Designing a minibinder against a DUF1573 domain

The binder covers a patch of β-strands and an adjoining loop on a DUF1573 domain-containing protein from a Saprospiraceae bacterium. The surface mixes hydrophobic side chains, charged groups and accessible backbone. All structures and effects on binding here are a model's plausible estimates, and none has been measured.

Target: MPRATVRFDSAFYDFGTVREGAMVKHTFHFQNTGDQPYVIQDVKTSCGCTVPIWPKDTIPPGASGEINVEFNTNGKMGLQLKVIRVIGNSDPPQAMLQMSGEVRPGRKRKNKGH

Starting binder: SEEEKVRIAFKFMRKLIAENIEMAKTGNADIENLKEQFGELMLMLPRYKKSFEEAKDRTIKEVEKLQQ

Here is the predicted structure of the unmutated complex.
Amino acid sequence: MPRATVRFDSAFYDFGTVREGAMVKHTFHFQNTGDQPYVIQDVKTSCGCTVPIWPKDTIPPGASGEINVEFNTNGKMGLQLKVIRVIGNSDPPQAMLQMSGEVRPGRKRKNKGH
Amino acid sequence: SEEEKVRIAFKFMRKLIAENIEMAKTGNADIENLKEQFGELMLMLPRYKKSFEEAKDRTIKEVEKLQQ
């Protein structure tokens, strides 16, 4: 089978520090740098808290595309790493994207009276 | 690169361990989240799965000891 060649501008996103409840959003950009059409067959994440959106149509040679990822931080605390696997007709057949950062507790009200 | 990916992963792991050991001293470590993040490390670097499993197991044991 002919294989595509794909280049991501960056495979890593540091979302810094966010409060629990934030929705972390990021767009990974790629280009088909080869001479074969590129097709993304699936994008897998390890939990439903991380939701990818990707182009379903063929990416012609030389064309660019985007993978949008949203990480819902509800119920998450501390250091977080999220791996996103982009599966397609490329070589290698999986591209590995990552986001990481820290989730801090939501605001806490002290009921001490004023 | 693969070398940079390895450095990033192990730096994250060391921070994860230190954070959870510290939280365990006040009964605040979250073992289920700890397991989840080690799972992510194993997905990132399957070649190092054994190392991540061993570190996870040692960390959980220490967290449980501190939270007794």
């Amino acid at each position: 089978m002919p294989r595509a060649t794909v280049r991501f501008d960056s495979a890593f996103y540091d979302f810094g520090t966010v409060r629990e409840g934030a929705m972390v959003k990021h767009t990974f950009h790629f280009q088909n740098t080869g001479d074969q059409p590129y097709v993304i067959q699936d994008v897998k994440t390890s939990c439903g808290c991380t939701v990818p959106i990707w182009p379903k149509d063929t990416i012609p040679p030389g064309a660019s595309g985007e993978i949008n990822v949203e990480f819902n931080t509800n119920g998450k605390m501390g250091l977080q790493l999220k791996v996103i696997r982009v599966i397609g007709n490329s070589d290698p057949p999986q591209a590995m994207l990552q986001m990481s950062g820290e989730v801090r507790p939501g605001r806490k009200r002290k009921n001490k009276g004023h | 690169s693969e070398e940079e990916k390895v450095r990033i992963a192990f730096k994250f792991m060391r921070k994860l361990i230190a954070e959870n050991i510290e939280m365990a001293k006040t009964g605040n470590a979250d073992i289920e989240n700890l397991k989840e993040q080690f799972g992510e490390l194993m997905l990132m670097l399957p070649r190092y799965k054994k190392s991540f499993e061993e570190a996870k197991d040692r960390t959980i044991k220490e967290v449980e000891k501190l939270q007794q």

The binder has 68 residues in three helices, and the first two face the target's stretch from Lys76 to Val83. Each trial alters the current lead, initially this starting design. Mutated residues always belong to the binder, and the partners they contact belong to the target.

1. Alanine in place of Leu43, lysine in place of Arg47 and glutamate in place of Lys65 give a poorer predicted binder. Leu43, on helix 2, rests against Val83, whereas alanine only grazes Val83 and Met96. The other two positions make no lasting target contact, so lost hydrophobic packing is the likeliest cause.

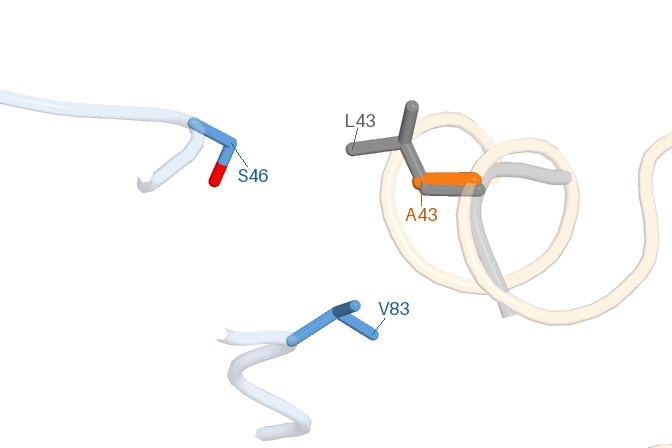
Alanine in place of Leu43 near Ser46 and Val83, with the old side chain gray, the new one orange and target residues blue. In every panel, a dashed line is a polar contact in that particular model; the text counts only contacts that most of the models share.

2. Alanine in place of Glu32 leaves predicted binding about the same. Neither side chain at this helix 2 position holds on to the target, and the current lead stays.

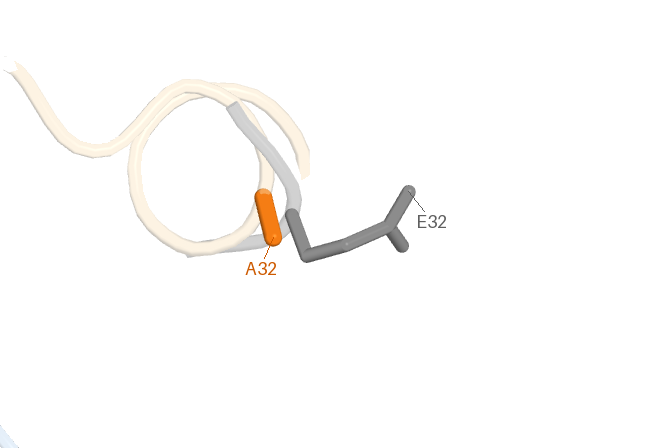
Alanine in place of Glu32, with no target residue near enough to draw.

3. Tryptophan in place of Glu36, methionine in place of Glu40 and asparagine in place of Leu43 are predicted to destabilize the complex severely. In the current lead, Glu36 forms salt bridges with Lys76 and Lys82, and Glu40 hydrogen-bonds to Ser46 and the Val83 backbone. The replacements lack those carboxylates, but the model cannot place the variant reliably, so its contacts are unknown.

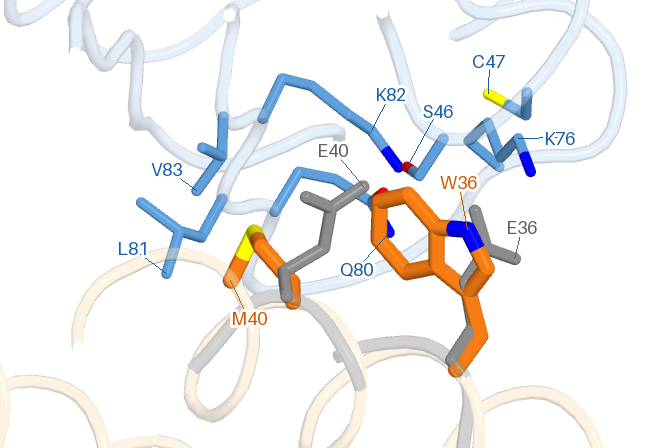
Methionine in place of Glu40 and tryptophan in place of Glu36, overlaid on the earlier pose near Lys76, Lys82 and Val83.

4. With isoleucine in place of Glu19, lysine in place of Asn33 and glutamine in place of Glu36, predicted binding is far weaker. No trustworthy pose emerges. Isoleucine cannot keep Glu19's hydrogen bond to the Leu79 backbone, and the other mutations make the binder more positive near Lys76, which may compound the loss.

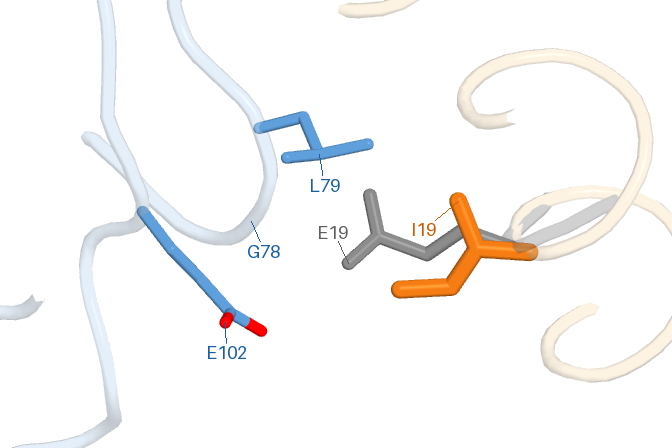
Isoleucine in place of Glu19, overlaid on the earlier pose beside Gly78, Leu79 and Glu102.

5. Arginine in place of Glu40, phenylalanine in place of Leu41 and tyrosine in place of Leu43 make a much poorer predicted binder. The original residues lie against Leu81, Lys82 and Val83. Larger side chains might crowd this strand, and arginine might repel Lys82, though the pose is too uncertain to tell.

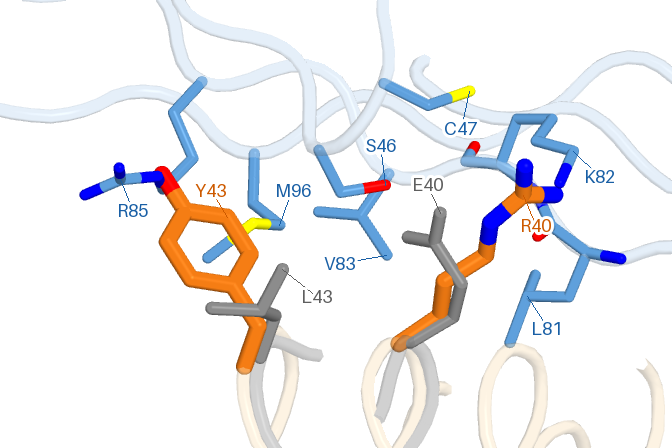
Arginine in place of Glu40 and tyrosine in place of Leu43, overlaid on the earlier pose near Lys82, Val83 and Arg85.

6. Arginine in place of Glu19 is predicted to strengthen binding. On helix 1, Glu19 touches Gly78 and Leu79 and bonds to the latter's backbone, but sits near the like charge of Glu102. Arginine gives up those contacts for a salt bridge with Glu102, so turning repulsion into attraction probably explains the gain. This variant becomes the current lead.

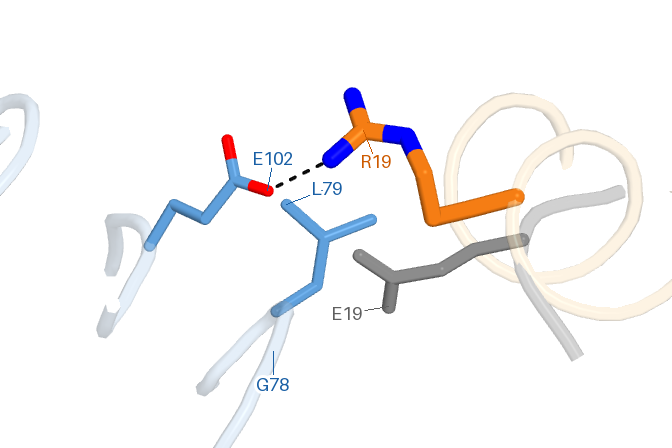
Arginine in place of Glu19, with Gly78, Leu79 and Glu102.

7. Valine in place of Ile8, tyrosine in place of Phe12 and glutamate in place of Lys15 are predicted to diminish binding sharply. Position 8 loses its contact with the target's Phe12, and position 15 now only brushes Leu79. The tyrosine adds backbone hydrogen bonds along Leu79 to Leu81, so the lost packing elsewhere on helix 1 seems the more likely culprit.

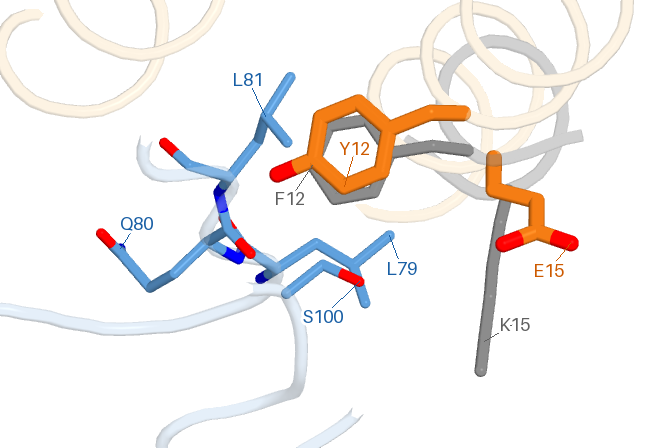
Tyrosine in place of Phe12 and glutamate in place of Lys15, near Leu79, Gln80, Leu81 and Ser100.

8. Phenylalanine in place of Ile8, valine in place of Leu43 and leucine in place of Met44 yield a better predicted binder. The new ring reaches beyond the target's Phe12 to Leu81 and Ser100. Val43 settles against Val83 and Arg85, where leucine in the current lead makes only glancing contact with Ser46 and Met96. Leu44 trades Leu81 for Val83 and keeps Gln98. Fuller hydrophobic packing plausibly helps, and all three mutations are carried forward.

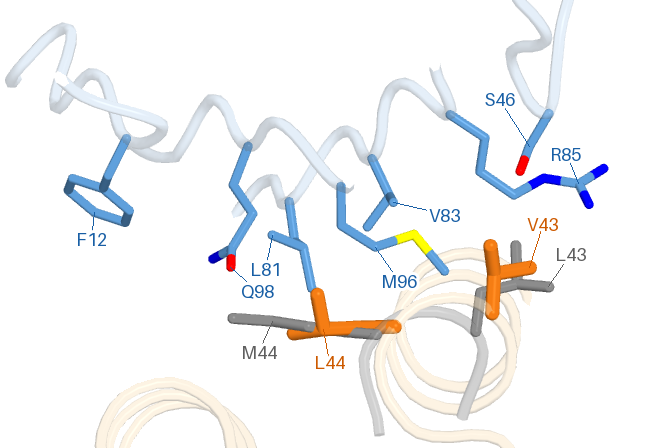
Leucine in place of Met44 and valine in place of Leu43, near Leu81, Val83, Arg85 and Gln98.

9. Glutamine in place of Arg19, glutamine in place of Asn33 and isoleucine in place of Val43 are predicted to boost binding. Gln19 restores contact with Gly78 and the Leu79 backbone bond while hydrogen-bonding to Glu102, as a neutral amide can without repulsion. The longer Gln33 lets go of Gln80, keeps its Met77 backbone bond, adds one to Gly75 and lies against Lys76. Ile43 retains valine's partners. The credit cannot be divided, and all three join the current lead.

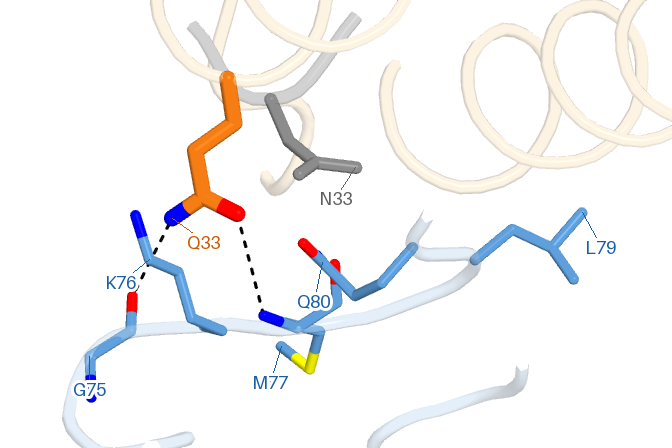
Glutamine in place of Asn33, with Gly75, Lys76, Met77 and Gln80.

10. A variant with glutamate in place of Gln19, arginine in place of Gln33 and aspartate in place of Glu40 is predicted to bind far more weakly. Glu19 brings back the like charge beside Glu102. Arg33 keeps only the Gly75 backbone bond, and the shorter Asp40 gains Ser46 but loses Lys82. Unfavorable charges at 19 and 33 may both contribute.

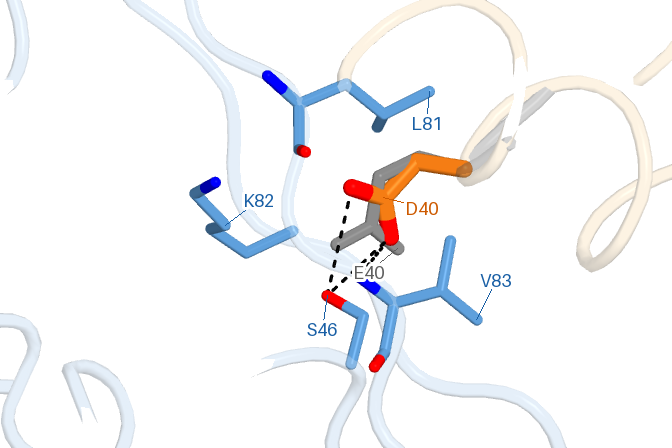
Aspartate in place of Glu40, with Ser46, Leu81, Lys82 and Val83.

11. Valine in place of Phe8, glutamine in place of Phe12 and glutamate in place of Gln33 are predicted to weaken binding greatly. Val8 falls out of contact, and Gln12 no longer lies on Gln80. Glu33 exchanges its backbone bonds for a Lys76 salt bridge and a hydrogen bond to Gln80, apparently too little to offset the removal of both rings.

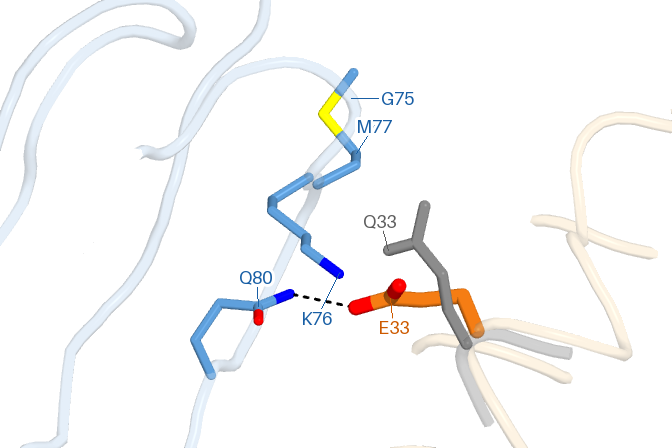
Glutamate in place of Gln33, with Gly75, Lys76, Met77 and Gln80.

12. Valine in place of Phe8, lysine in place of Ile43 and arginine in place of Leu66 produce a far poorer predicted binder. Valine again fails to reach the target. Lys43 leaves Val83 and Arg85, perhaps repelled by the latter, and just skims Ser46 and Met96. Position 66, on helix 3, stays clear of the interface.

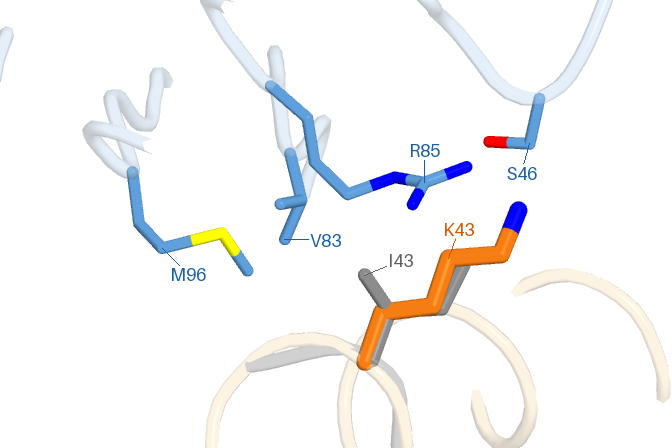
Lysine in place of Ile43, with Ser46, Val83, Arg85 and Met96.

13. Glutamate in place of Met23 makes little difference to predicted binding. This helix 1 methionine touches Met77 and glutamate does not, which suggests the contact is dispensable. The current lead keeps Met23.

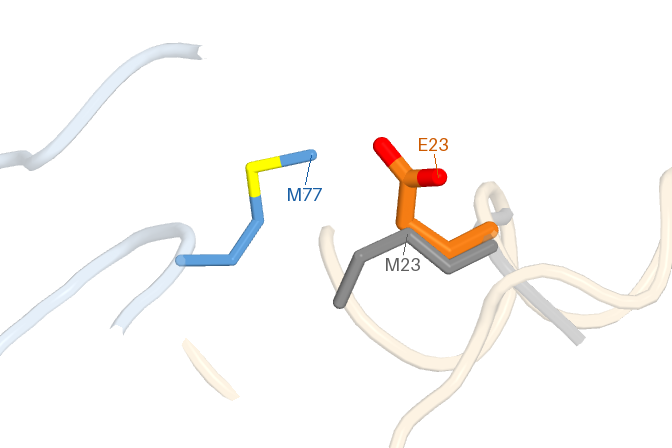
Glutamate in place of Met23, beside Met77.

14. Histidine in place of Phe12, tyrosine in place of Gln19 and methionine in place of Gln37 are predicted to destabilize the complex greatly. Histidine keeps the same partners as phenylalanine. However, Tyr19 loses the hydrogen bonds to Leu79 and Glu102, and Met37 cannot bond to the Leu81 backbone. Both still touch the target, so packing seems a poor substitute for these amide bonds.

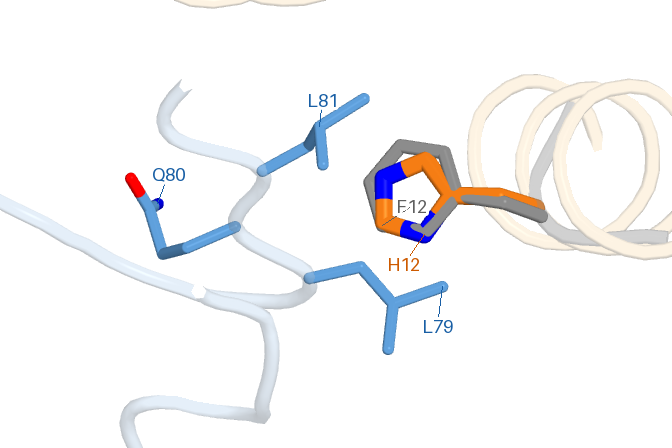
Histidine in place of Phe12, with Leu79, Gln80 and Leu81.

15. Arginine in place of Gln33, valine in place of Glu40 and methionine in place of Leu44 are predicted to diminish binding steeply. This time arginine preserves glutamine's contacts. Val40 cannot hydrogen-bond to the Val83 backbone, Met44 loses Val83, and the binder's Ile43 comes away from Val83 and Arg85. The damage probably centers on this end of helix 2.

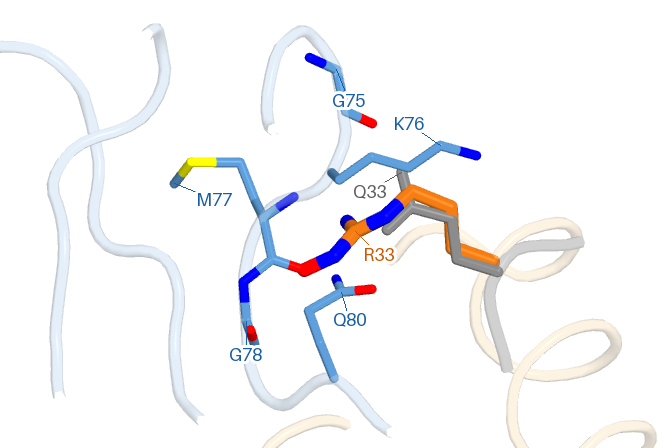
Arginine in place of Gln33, with Gly75, Lys76, Met77 and Gln80.

16. Tyrosine in place of Phe12, now alone, leaves predicted binding essentially unchanged. The ring still covers Leu79 to Leu81 and adds hydrogen bonds to their backbone, possibly gaining no more than it costs to strip water from the hydroxyl. This points to the other mutations as the problem in trial 7. The current lead retains phenylalanine.

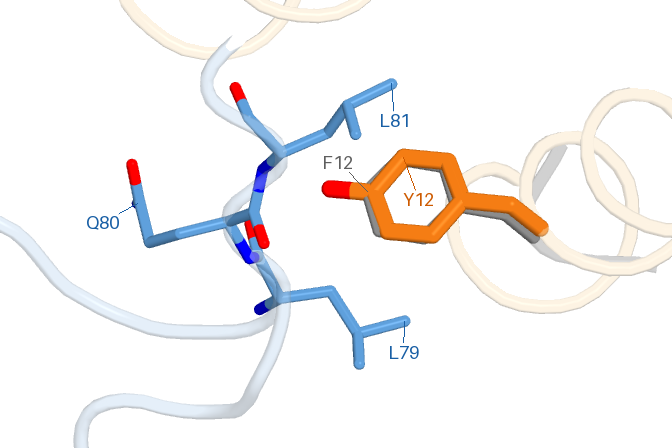
Tyrosine in place of Phe12, with Leu79, Gln80 and Leu81.

17. With tyrosine in place of Gln19, phenylalanine in place of Gln37 and lysine in place of Ile43, the design is predicted to bind much more weakly. Both rings touch the target without the glutamines' hydrogen bonds, and Lys43 finds no stable partner. The binder shifts, and its Gln33 loses the loop from Gly75 to Met77, plausibly because those anchors are gone.

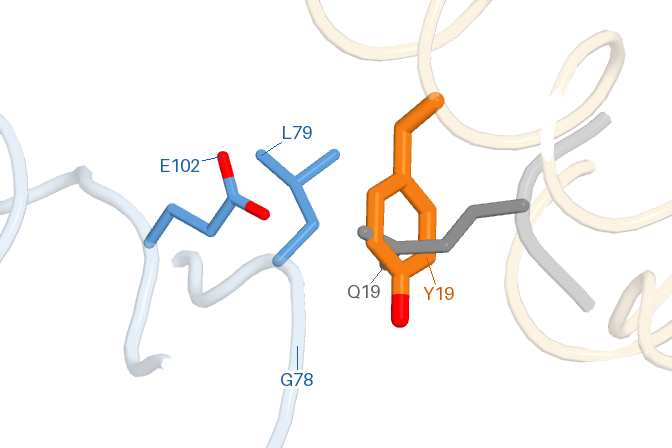
Tyrosine in place of Gln19, with Gly78, Leu79 and Glu102.

18. Tryptophan in place of Gln37, glycine in place of Glu40 and valine in place of Ile43 are predicted to weaken binding drastically. The model finds no convincing pose. Valine is accommodated in trial 8, so suspicion falls on removing the side chains that bond to the Leu81 and Val83 backbone. Glycine may also loosen the helix.

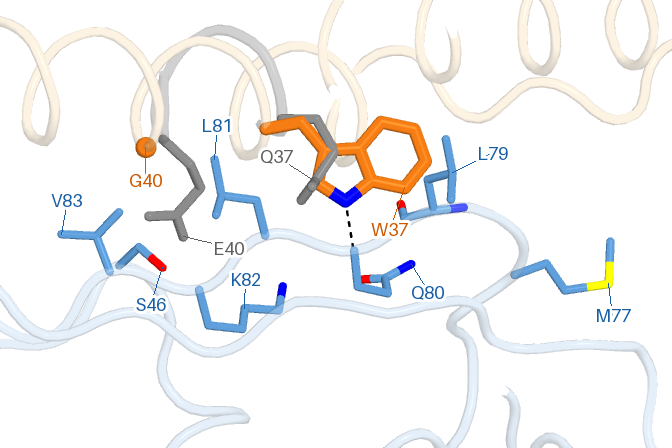
Tryptophan in place of Gln37 and glycine in place of Glu40, overlaid on the earlier pose along Leu79 to Val83.

19. Leucine in place of Phe8, tryptophan in place of Gln37 and tryptophan in place of Leu41 result in a much poorer predicted binder. All three original residues meet Leu81, where two bulky indole rings may not fit. With no dependable pose, that remains conjecture.

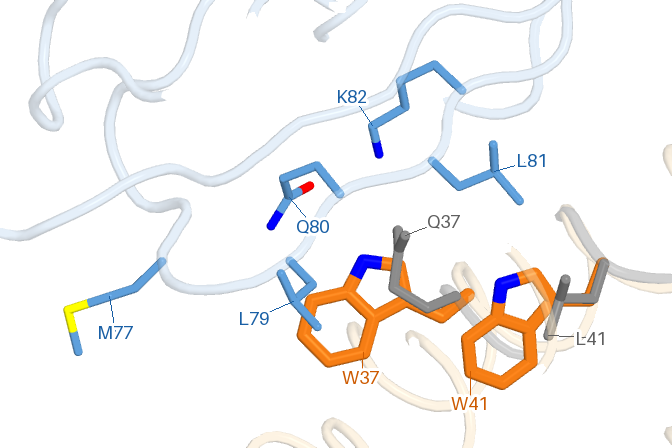
Tryptophan in place of both Gln37 and Leu41, overlaid on the earlier pose near Leu79, Gln80, Leu81 and Lys82.

The best design overall comes from trial 9. It differs from the start by carrying Phe8, Gln19, Gln33, Ile43 and Leu44, and it is a far better predicted binder with a confidently modelled interface.

Final binder: SEEEKVRFAFKFMRKLIAQNIEMAKTGNADIEQLKEQFGELMILLPRYKKSFEEAKDRTIKEVEKLQQ

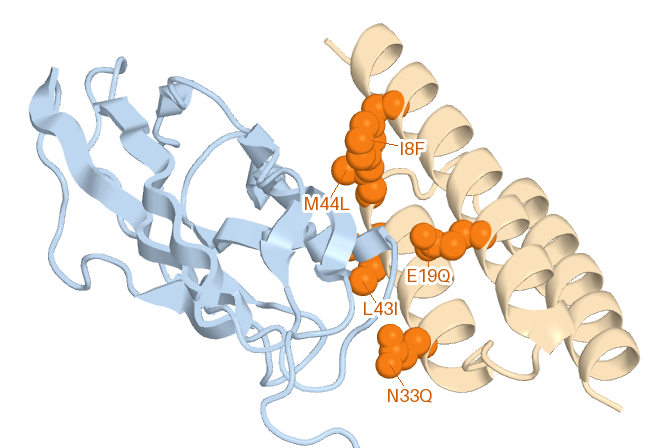
The final complex, with the target pale blue, the binder pale orange and side chains that differ from the start as orange spheres.

For this target, the predictions favor hydrophobic packing combined with hydrogen bonds to the backbone. On helix 1, they favor phenylalanine at binder position 8, against the target's Phe12 and Leu81, and phenylalanine or tyrosine at 12, over Leu79 to Leu81. On helix 2, they favor leucine at 41 against Leu81, with isoleucine or valine at 43 and leucine at 44 around Val83. The preferred polar anchors are the binder's Gln19, Gln33, Gln37 and Glu40, which bond to the target backbone between Gly75 and Val83, with Glu36 pairing with the target's Lys76.

The predictions argue against a negative charge at binder position 19 beside the target's Glu102, valine at 8, lysine at 43, and replacing the polar anchors with bulky or nonpolar side chains. Most of these lessons come from combined mutations, so they are firmer as a pattern than for any single residue.